# Design review: a nanobody against a bacterial antibiotic acetyltransferase

## The starting design and how it sits

The target is a bacterial antibiotic acetyltransferase, an enzyme of the kind that inactivates antibiotics by attaching an acetyl group to them. The sequence used here may be one domain of it.

Target sequence: MLLKEYLKRWMWFKKKVKVMPGTIINGNTTIGFNSYVGYNCIISWSTIGNYVSIANNVNIGHGEHLTNDISTNVFFYKDKSVLTQLPIVIEDDVWIGTGAIILRGLKVGRGAIIGAGAVVTKDVPPYAIVVGVPARILRYRFDSSCILNIEKTSWWNLDVDEANKVIEKLREENIE

The binder is a nanobody of 112 residues, numbered sequentially along the chain rather than by an antibody scheme.

Starting nanobody: EVQLVESGGGLVQAGGSLRLSCVASGITIGDYLLAWYRQPPGNERDWVATILRDSTYYADSVKGRFTVSRDNAKNTLYLQMNSLEPEDTATYYCWDNAEDIWGQGTLVTVSS

In silico complex, binder last:
């Protein structure tokens, strides 16, 4: 096992990050605490927040080729860094459904849900549920007053026990 | 009565800039989730940008050129539009998630 891989797995252990077999994490991808990644994912060049849930067979941040040059082959590119220039940000408490594809250069807002099989081609607002190919906003999980109440707690920065106390309090306030 | 009133639209040459304003009344917009949408002539309304607290999110076609912001003291949402292109021609609407209400819109026409 390469030293780089050992340090990465040790950091995941310390952050309580779970990455299931068959998943490849490339580039300078980072994963926040209490997040998990399912089986057979490929994730590159991403900053992934806390309490993120990534299902199986998800592809995030694959290299993208030029569409407006004579050739699509990287052998002819003047600047090969274009393949990896646009990093992805997956914010806290995002749920990404099985088989979703997220293109480079995008920001997926806190608390958003990416439907199974969706192809995400633009930023996703926080607390939005997006579905389809290309992905479109289906609805929001909550109204703005509820969203603001959740946001003020910053519960995703807390450990599981403290986060649970905050979440239970939010449930009581928003059910009534 | 809750109202959203957009302003700042007009005719502008390609490459130019405009700043749209959306003044809210009957509610305090605070740090709530607010968005800009646009409706090109003969087309459906498209999402443009969203702001929640200090975080902003953009449609791919406007990212890098448009900036959403707000001034809570003035109860106003802004859209700064730079490097305008003819494809940006549309009626621009602000939207408030809390009340699920829309403004009347402000027309932006970008000539080549």
């Amino acid at each position: 096992m390469l030293l780089k891989e050992y340090l990465k797995r040790w950091m995941w252990f310390k952050k309580k990050v779970k990455v299931m077999p068959g998943t490849i994490i490339n580039g300078n991808t980072t994963i926040g605490f209490n997040s998990y990644v399912g089986y057979n994912c490929i994730i590159s060049w991403s900053t992934i927040g806390n309490y993120v849930s990534i299902a199986n067979n998800v592809n995030i941040g694959h290299g993208e080729h030029l569409t407006n040059d004579i050739s699509t082959n990287v052998f002819f590119y003047k600047d090969k860094s274009v393949l990896t220039q646009l990093p992805i940000v997956i914010e806290d408490d995002v749920w990404i459904g099985t088989g979703a594809i997220i293109l480079r250069g995008l920001k997926v807002g806190r608390g958003a849900i990416i439907g199974a099989g969706a192809v995400v081609t633009k930023d996703v607002p926080p607390y939005a549920i997006v579905v389809g190919v290309p992905a479109r906003i289906l609805r929001y999980r909550f109204d703005s007053s509820c969203i603001l109440n959740i946001e003020k707690t910053s519960w995703w920065n807390l450990d599981v026990d403290e986060a649970n106390k905050v979440i239970e309090k939010l449930r009581e306030e928003n059910i009534e | 009565e809750v109202q959203l009133v957009e302003s700042g639209g007009g005719l502008v040459q390609a490459g130019g800039s405009l700043r749209l304003s959306c003044v809210a009344s009957g509610i305090t917009i605070g740090d709530y989730l607010l968005a800009w949408y646009r409706q090109p002539p003969g087309n459906e309304r498209d999402w443009v940008a969203t702001i929640l607290r200090d975080s902003t999110y953009y449609a791919d076609s406007v990212k890098g050129r448009f900036t959403v912001s707000r001034d809570n003291a003035k109860n106003t949402l802004y859209l700064q539009m730079n490097s305008l292109e003819p494809e940006d021609t549309a009626t621009y609407y602000c939207w408030d998630n809390a009340e699920d209400i829309w403004g009347q819109g402000t027309l932006v026409t970008v000539s080549s």

In the starting model, CDR1 lies against a helical stretch of the target: D31 and Y32 touch L148, Y32 also meets S144 and S145, and L33 packs on Y140 while its backbone hydrogen-bonds to S144. CDR2 covers the most ground. L52 sits among the target's P126, Y127, I147 and E151, R53 reaches L148 and E151, and Y57 hydrogen-bonds to E91 while packing across K107, G109, P125 and P126. In CDR3, W95 rests on the target's Y140 and N97 hydrogen-bonds to S144. The framework helps too: W47 packs near P125 and I137, and K63 forms a salt bridge with D123.

All the structures and effects below are computed from predicted complexes and judged at the interface; nothing has been measured. Each mutant is compared with the current lead, and its mutations are kept only if it improves on that lead.

## R53L + Y57W + N97Q

This mutant changes two CDR2 residues, R53L and Y57W, and one in CDR3, N97Q. The predicted effect is negative, so the starting design remains the current lead. L53 still touches the target's L148 but loses the hydrogen bond to the backbone of E151. W57 keeps its bond to E91, yet gives up K107, G109 and P125. Q97 holds on to S144 and adds the backbone of F142. Nearby, T56 loses its backbone hydrogen bond to K107. A plausible reading is that the losses along CDR2 outweigh the gain in CDR3, though the three mutations cannot be separated.

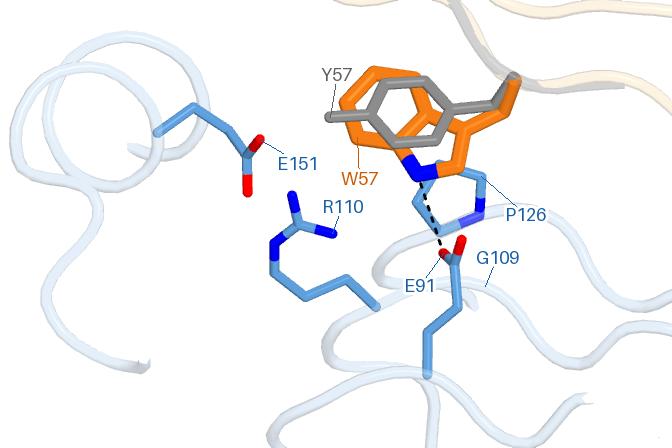
Y57W with the old binder laid onto the new pose, old side chain gray, new one orange, and target residues E91, G109, R110, P126 and E151 blue. These views use one predicted model apiece and draw its polar contacts as dashes; the text counts only contacts that most of the models share.

## Y57N

Here Y57N is the only mutation, and predicted affinity is much lower; the tyrosine stays. In the current lead, Y57 combines a hydrogen bond to the target's E91 with broad packing over K107, G109, P125 and P126. With asparagine, the model no longer settles on a trustworthy placement, so there are no new contacts to compare. Asparagine is small and polar and has no aromatic ring, which probably leaves it unable to replace that packing.

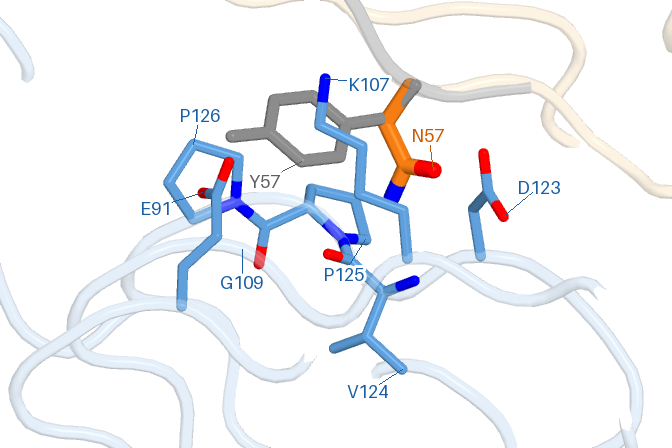
Y57N laid onto the earlier design's pose, with target residues E91, K107, G109, D123, V124, P125 and P126.

## Y58F + D100N

Y58F in CDR2 is paired with D100N in CDR3. The modelled interaction gets stronger, and both mutations carry forward into the new current lead. Residue 58 meets the target through its backbone, which hydrogen-bonds to D123 before the change and does so more extensively after it. Neighboring Y57 also gains packing on D123. Residue 100 has no steady target contact in either version. Because position 58 works through its backbone, losing the tyrosine hydroxyl may simply cost little there; which mutation brings the benefit remains open.

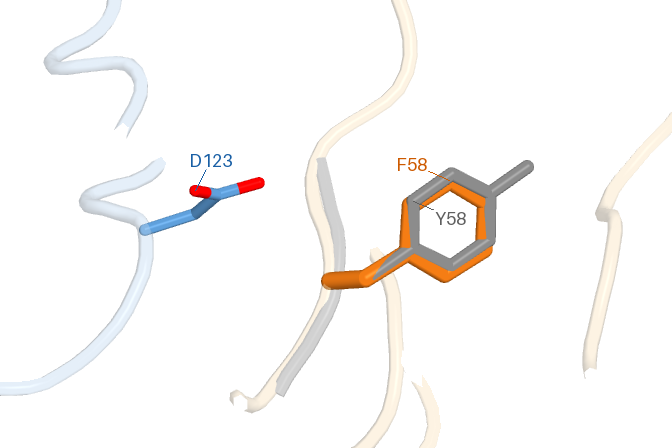
Y58F beside target residue D123.

## F58Y + N97Q

This mutant restores tyrosine with F58Y and adds N97Q. Predicted affinity falls sharply, and the current lead keeps F58 and N97. The backbone hydrogen bonds from residue 58 to the target's D123 are the same with either side chain. The visible change is in CDR3: Q97 keeps its bond to the backbone of F142 and packs on Y140, D143 and S144, but loses N97's hydrogen bond to S144. Glutamine's longer side chain may hold its amide less favorably here. Even so, the contacts look too similar to account for so large a drop.

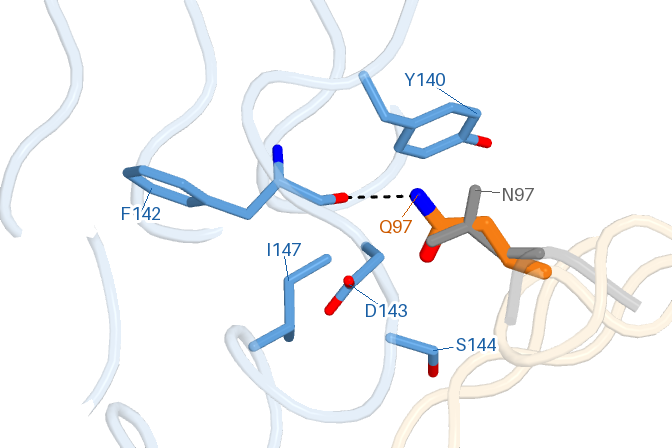
N97Q with target residues Y140, F142, D143, S144 and I147.

## A59T

A59T is tested alone, and the predicted effect is positive. Threonine joins F58 and N100 in the current lead. Residue 59 lies at the end of CDR2, near the target's K122, and makes only glancing contact with it both before and after. Threonine is a little larger than alanine and adds a hydroxyl, but the listed contacts do not show how that helps.

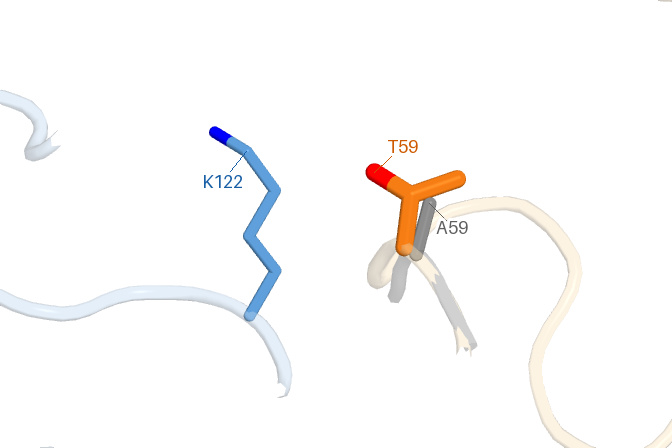
A59T beside target residue K122.

## S55G

With S55G as its single mutation, this mutant is predicted to bind far more weakly, and S55 is retained. The serine has no steady contact with the target, so no lost interaction explains the result. The glycine version yields no reliable pose. Glycine makes a backbone more flexible, so the likeliest inference is that CDR2 holds its shape less well, which would disturb the contacting residues on either side.

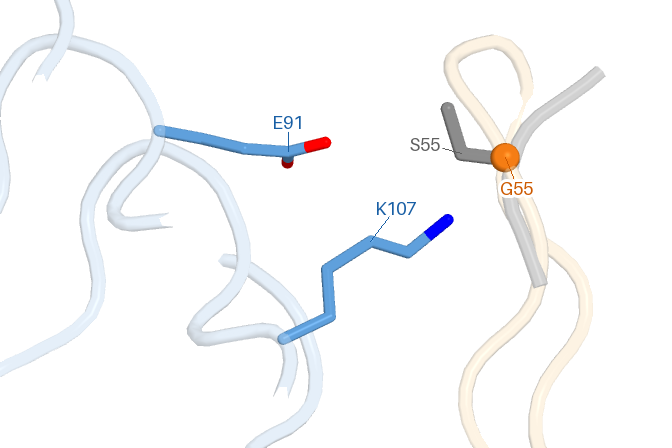
S55G laid onto the earlier design's pose, with target residues E91 and K107.

## L33V + L52M + R53S

One CDR1 mutation, L33V, is combined with two in CDR2, L52M and R53S. The predicted effect is strongly negative, and none of the three is kept. In the current lead, L33 packs on the target's Y140, L52 fills the space among P126, Y127, I147 and E151, and R53 bonds to the backbone of E151. The mutant has no dependable pose in which to look for replacements. R53S removes a positive charge near acidic E151, which may contribute, but the result belongs to all three mutations together.

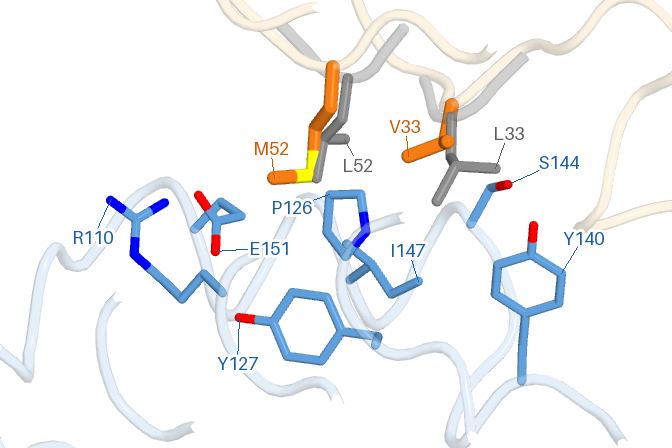
L52M and L33V with target residues R110, P126, Y127, Y140, S144, I147 and E151.

## L33V + T59V

L33V returns, this time with T59V. Predicted affinity is again much lower, and the lead keeps L33 and T59. V33 preserves the backbone hydrogen bond to the target's S144 but trades packing on Y140 for packing on I147. V59 actually gains contact with K122, and A98 picks up S144. Against that, L52 loses Y127 and R53 loses L148. Valine is smaller than leucine, which probably explains the lost reach to Y140, although T59V may also play a part.

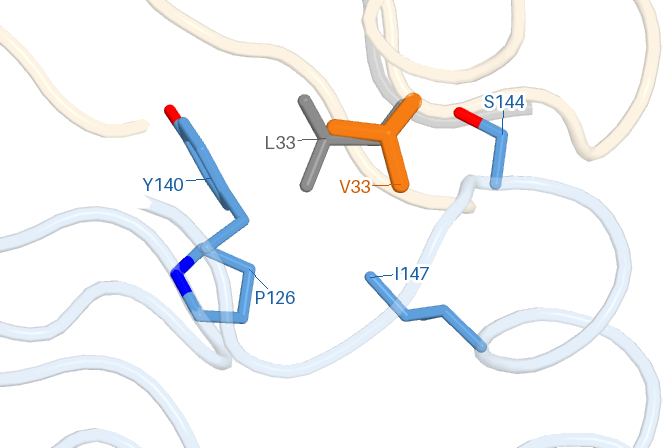
L33V with target residues P126, Y140, S144 and I147.

## R53K

R53K, made alone, leaves the modelled interaction essentially unchanged, and the current lead keeps its arginine. R53 packs on the target's L148 and hydrogen-bonds to the backbone of E151; K53 gives up both and packs on E151 instead. Both side chains are positively charged, so a shared attraction to acidic E151 may be what keeps the two so close.

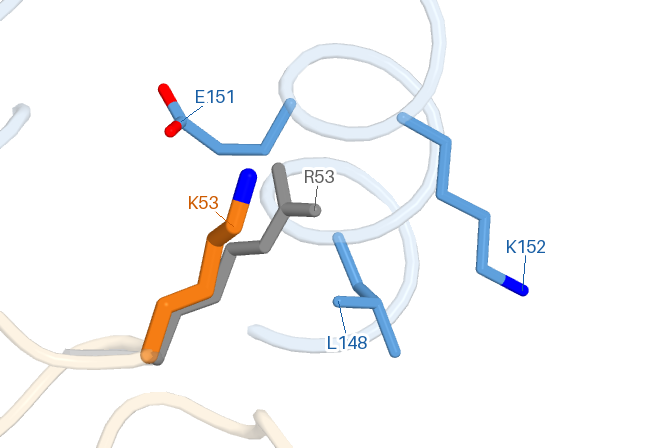
R53K with target residues L148, E151 and K152.

## L52I + T56E + Y57S

This mutant changes CDR2 at three places, with L52I, T56E and Y57S. The modelled interaction becomes far weaker, and all three mutations are dropped. The residues replaced are all in contact: L52 in its greasy pocket, T56 through a backbone hydrogen bond to the target's K107, and Y57 spanning E91 to P126. No credible pose remains. Serine is much smaller than tyrosine and has no ring, so lost packing at 57 is a reasonable suspect, but the other two mutations cannot be cleared.

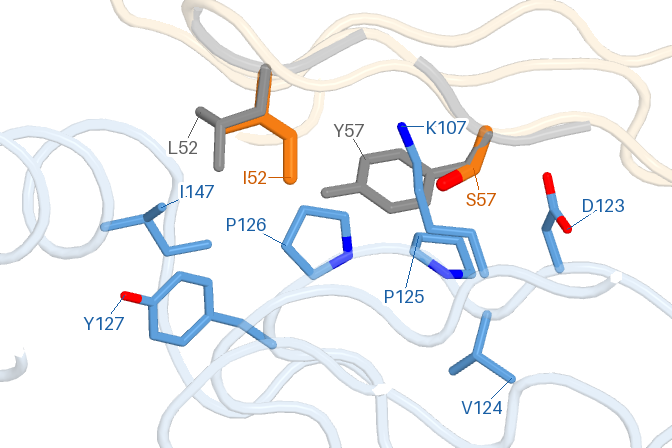
Y57S and L52I laid onto the earlier design's pose, with target residues K107, D123, V124, P125, P126, Y127 and I147.

## Y57L + W95Q

Y57L in CDR2 and W95Q in CDR3 together give a much lower predicted affinity. The current lead retains both aromatics. Y57 supplies the bond to the target's E91 and its wide packing, while W95 rests on Y140. Neither replacement is placed with confidence. Leucine is hydrophobic but cannot form the hydrogen bond to E91, and glutamine has no ring to set against Y140; either loss could matter.

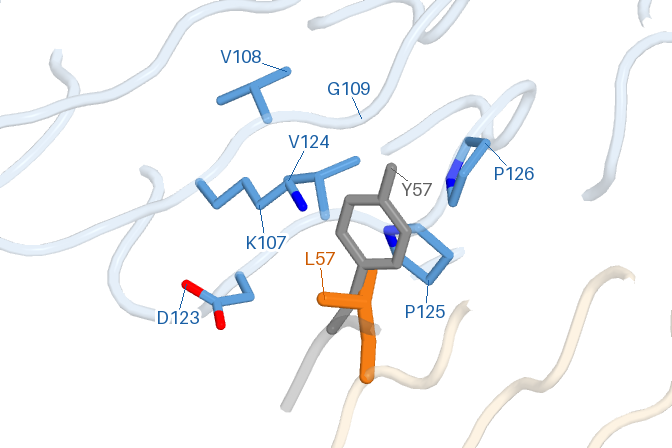
Y57L with target residues K107, V108, G109, D123, V124, P125 and P126.

## Y32L + D54S + A98L

This mutant brings together Y32L in CDR1, D54S in CDR2 and A98L in CDR3. The predicted effect is positive, and all three mutations enter the current lead. L32 keeps its contact with the target's S144 but loses L148. Residue 54 has no steady contact either way. The clearest gain is at 98, where alanine only grazes D143 and S144 while leucine packs on D143 and S145. The larger side chain probably buries more surface there, though the benefit could come from any of the three.

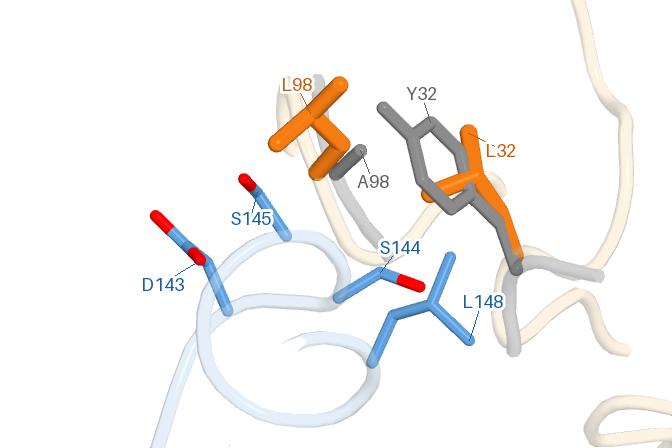
Y32L and A98L with target residues D143, S144, S145 and L148.

## D31E + L32E + L33G

Three neighbors in CDR1 change at once: D31E, L32E and L33G. Predicted affinity drops steeply, and the current lead keeps D31, L32 and L33. Those residues touch the target's L148, S144 and Y140 in turn, with the backbone of L33 also bonding to S144. The mutant gives no pose worth interpreting. Two leucines are gone, one replaced by a charge and the other by no side chain at all, which likely strips this loop of its hydrophobic grip.

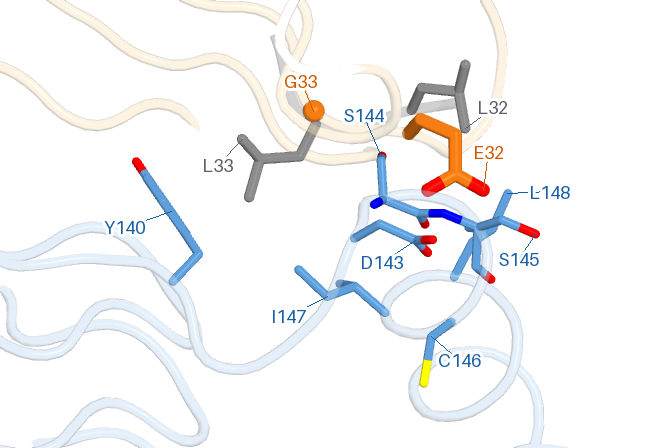
L32E and L33G laid onto the earlier design's pose, with target residues Y140, D143, S144, S145, C146, I147 and L148.

## L33F + L52F + Y57F

L33F, L52F and Y57F put phenylalanine at three contact positions. The predicted effect is strongly negative, and none is adopted. Packing is not short: F33 adds the target's P125 and P126 to Y140, F52 exchanges Y127 for L148, and F57 still covers K107 through P126. R53 even forms a salt bridge with E151. What disappears is the contact with E91, along with the touches of D31 on L148 and L32 on S144. Phenylalanine has no hydroxyl, so F57 cannot make tyrosine's hydrogen bond, one likely part of the loss.

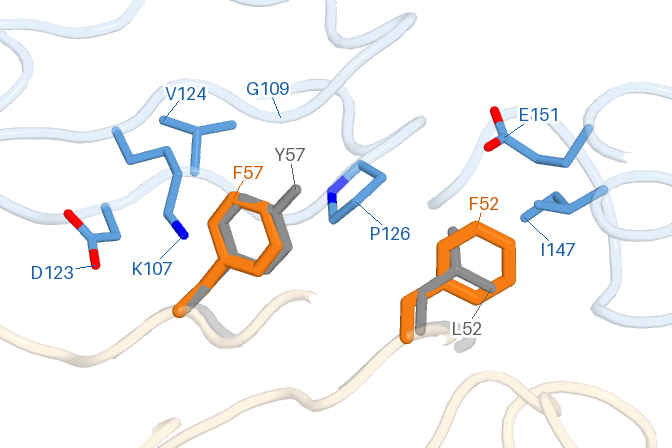
Y57F and L52F with target residues K107, G109, D123, V124, P126, I147 and E151.

## L32A + F58Y + T59A

L32A is combined with F58Y and T59A, which restore two starting residues. The modelled interaction gets weaker, and L32, F58 and T59 stay in the lead. A32 only brushes the target's S144 and L148, probably because alanine is so small. Contacts at 58 and 59 look unchanged. Elsewhere R53 gains a salt bridge with E151, but D46 loses one with R136 and D31 loses L148. The mutations cannot be ranked against each other.

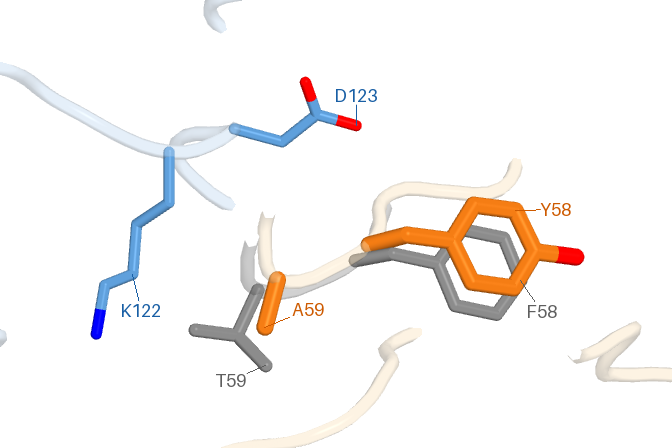
F58Y and T59A with target residues K122 and D123.

## L33V + R53K + L98A

L33V, R53K and L98A touch all three loops. Predicted affinity is far lower, and the lead stands. V33 again swaps the target's Y140 for I147 while keeping its backbone bond to S144. K53 does well on paper, with a hydrogen bond and a salt bridge to E151. A98 loses D143 and S145 and touches S144 instead. Smaller hydrophobic side chains at 33 and 98 are the more likely culprits, since R53K alone is close to neutral.

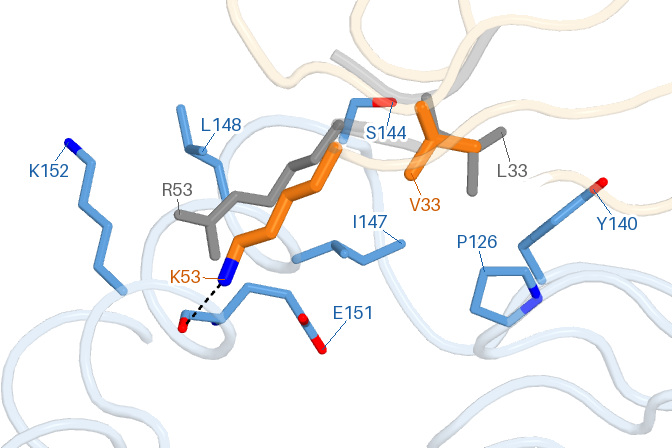
L33V and R53K with target residues P126, Y140, S144, I147, L148, E151 and K152.

## Y57W + N97E

Y57W and N97E together have a negative predicted effect, and Y57 and N97 remain. W57 packs widely, from the target's K107 to P126, and bonds to the backbone of V124, but it loses E91. E97 leaves D143 and S144 for Y140. W95 in turn loses Y140, and L98 loses S145. Glutamate's negative charge probably sits poorly near acidic D143, though the tryptophan may share the blame.

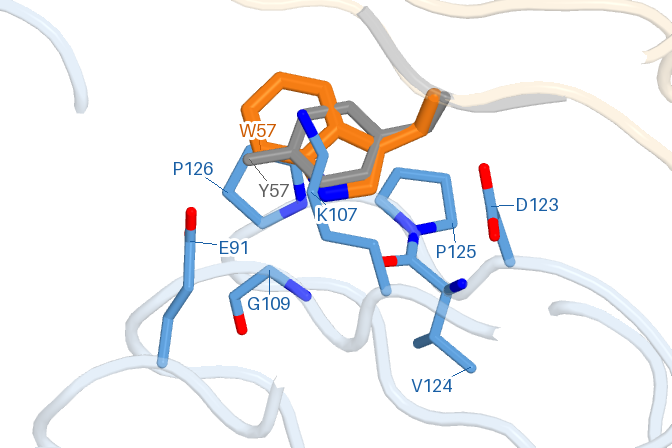
Y57W with target residues E91, K107, G109, D123, V124, P125 and P126.

## L32D + Y57I + T59S

L32D, Y57I and T59S combine to make the modelled interaction far weaker, and the current lead is unchanged. L32 packs on the target's S144, Y57 anchors CDR2 from E91 to P126, and T59 lies near K122. The mutant has no firm pose to replace these contacts. Isoleucine lacks both the ring and the hydroxyl of tyrosine, a likely but unproven contributor.

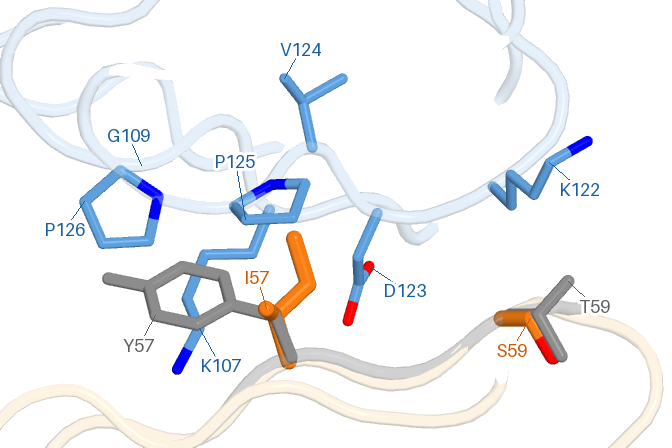
Y57I and T59S laid onto the earlier design's pose, with target residues K107, G109, K122, D123, V124, P125 and P126.

## The final lead

The overall best is the lead that carries Y32L, D54S, Y58F, A59T, A98L and D100N. Its predicted affinity is far higher than the starting design's, and its interface is modelled with confidence.

Final nanobody: EVQLVESGGGLVQAGGSLRLSCVASGITIGDLLLAWYRQPPGNERDWVATILRSSTYFTDSVKGRFTVSRDNAKNTLYLQMNSLEPEDTATYYCWDNLENIWGQGTLVTVSS

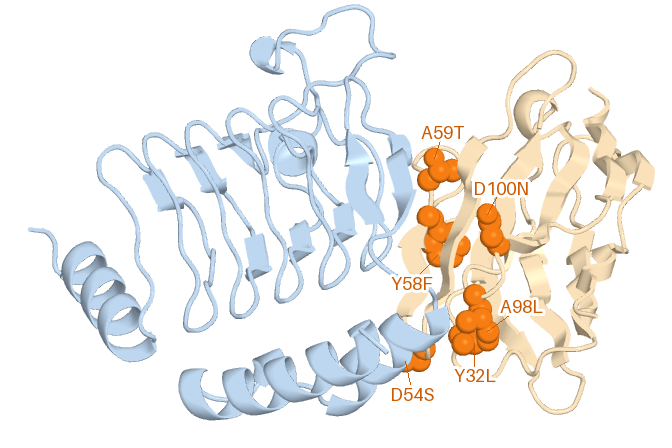
The whole final complex, target pale blue and binder pale orange, with the side chains that differ from the start as orange spheres.

## What this target wants from a binder

The predictions favor a broad CDR2 contact centered on Y57. This position wants an aromatic ring that also hydrogen-bonds to the target's E91. Asparagine alone is strongly unfavorable, and every mutant carrying serine, leucine, isoleucine, phenylalanine or tryptophan there also loses ground, though always in company.

Around it, leucine is the safest choice at 33 and 52, facing the target's Y140 and the P126, Y127 and I147 surface. No mutant that changes either one improves. Position 53 favors a positive charge near E151, with arginine and lysine about equal. S55 should stay, since glycine alone is costly despite the absence of direct contact. F58 and T59 suit the end of CDR2; only T59 has support as a single mutation.

In CDR3, the predictions favor N97 beside the target's D143 and S144, W95 on Y140, and a leucine at 98. In CDR1, L32 belongs to the best design, while alanine, aspartate and glutamate appear there only in weaker mutants. The evidence at 32, 95, 97 and 98 comes entirely from combinations. The framework contacts of W47, K63 and D46 are never tested by mutation, so keeping them is the cautious choice.

What to avoid, on these predictions, is shrinking the hydrophobic contacts, placing acidic residues at 32 or 97, and trading Y57 for bulk alone. Added contacts are no guarantee either: several mutants gain packing or a salt bridge and still come out weaker.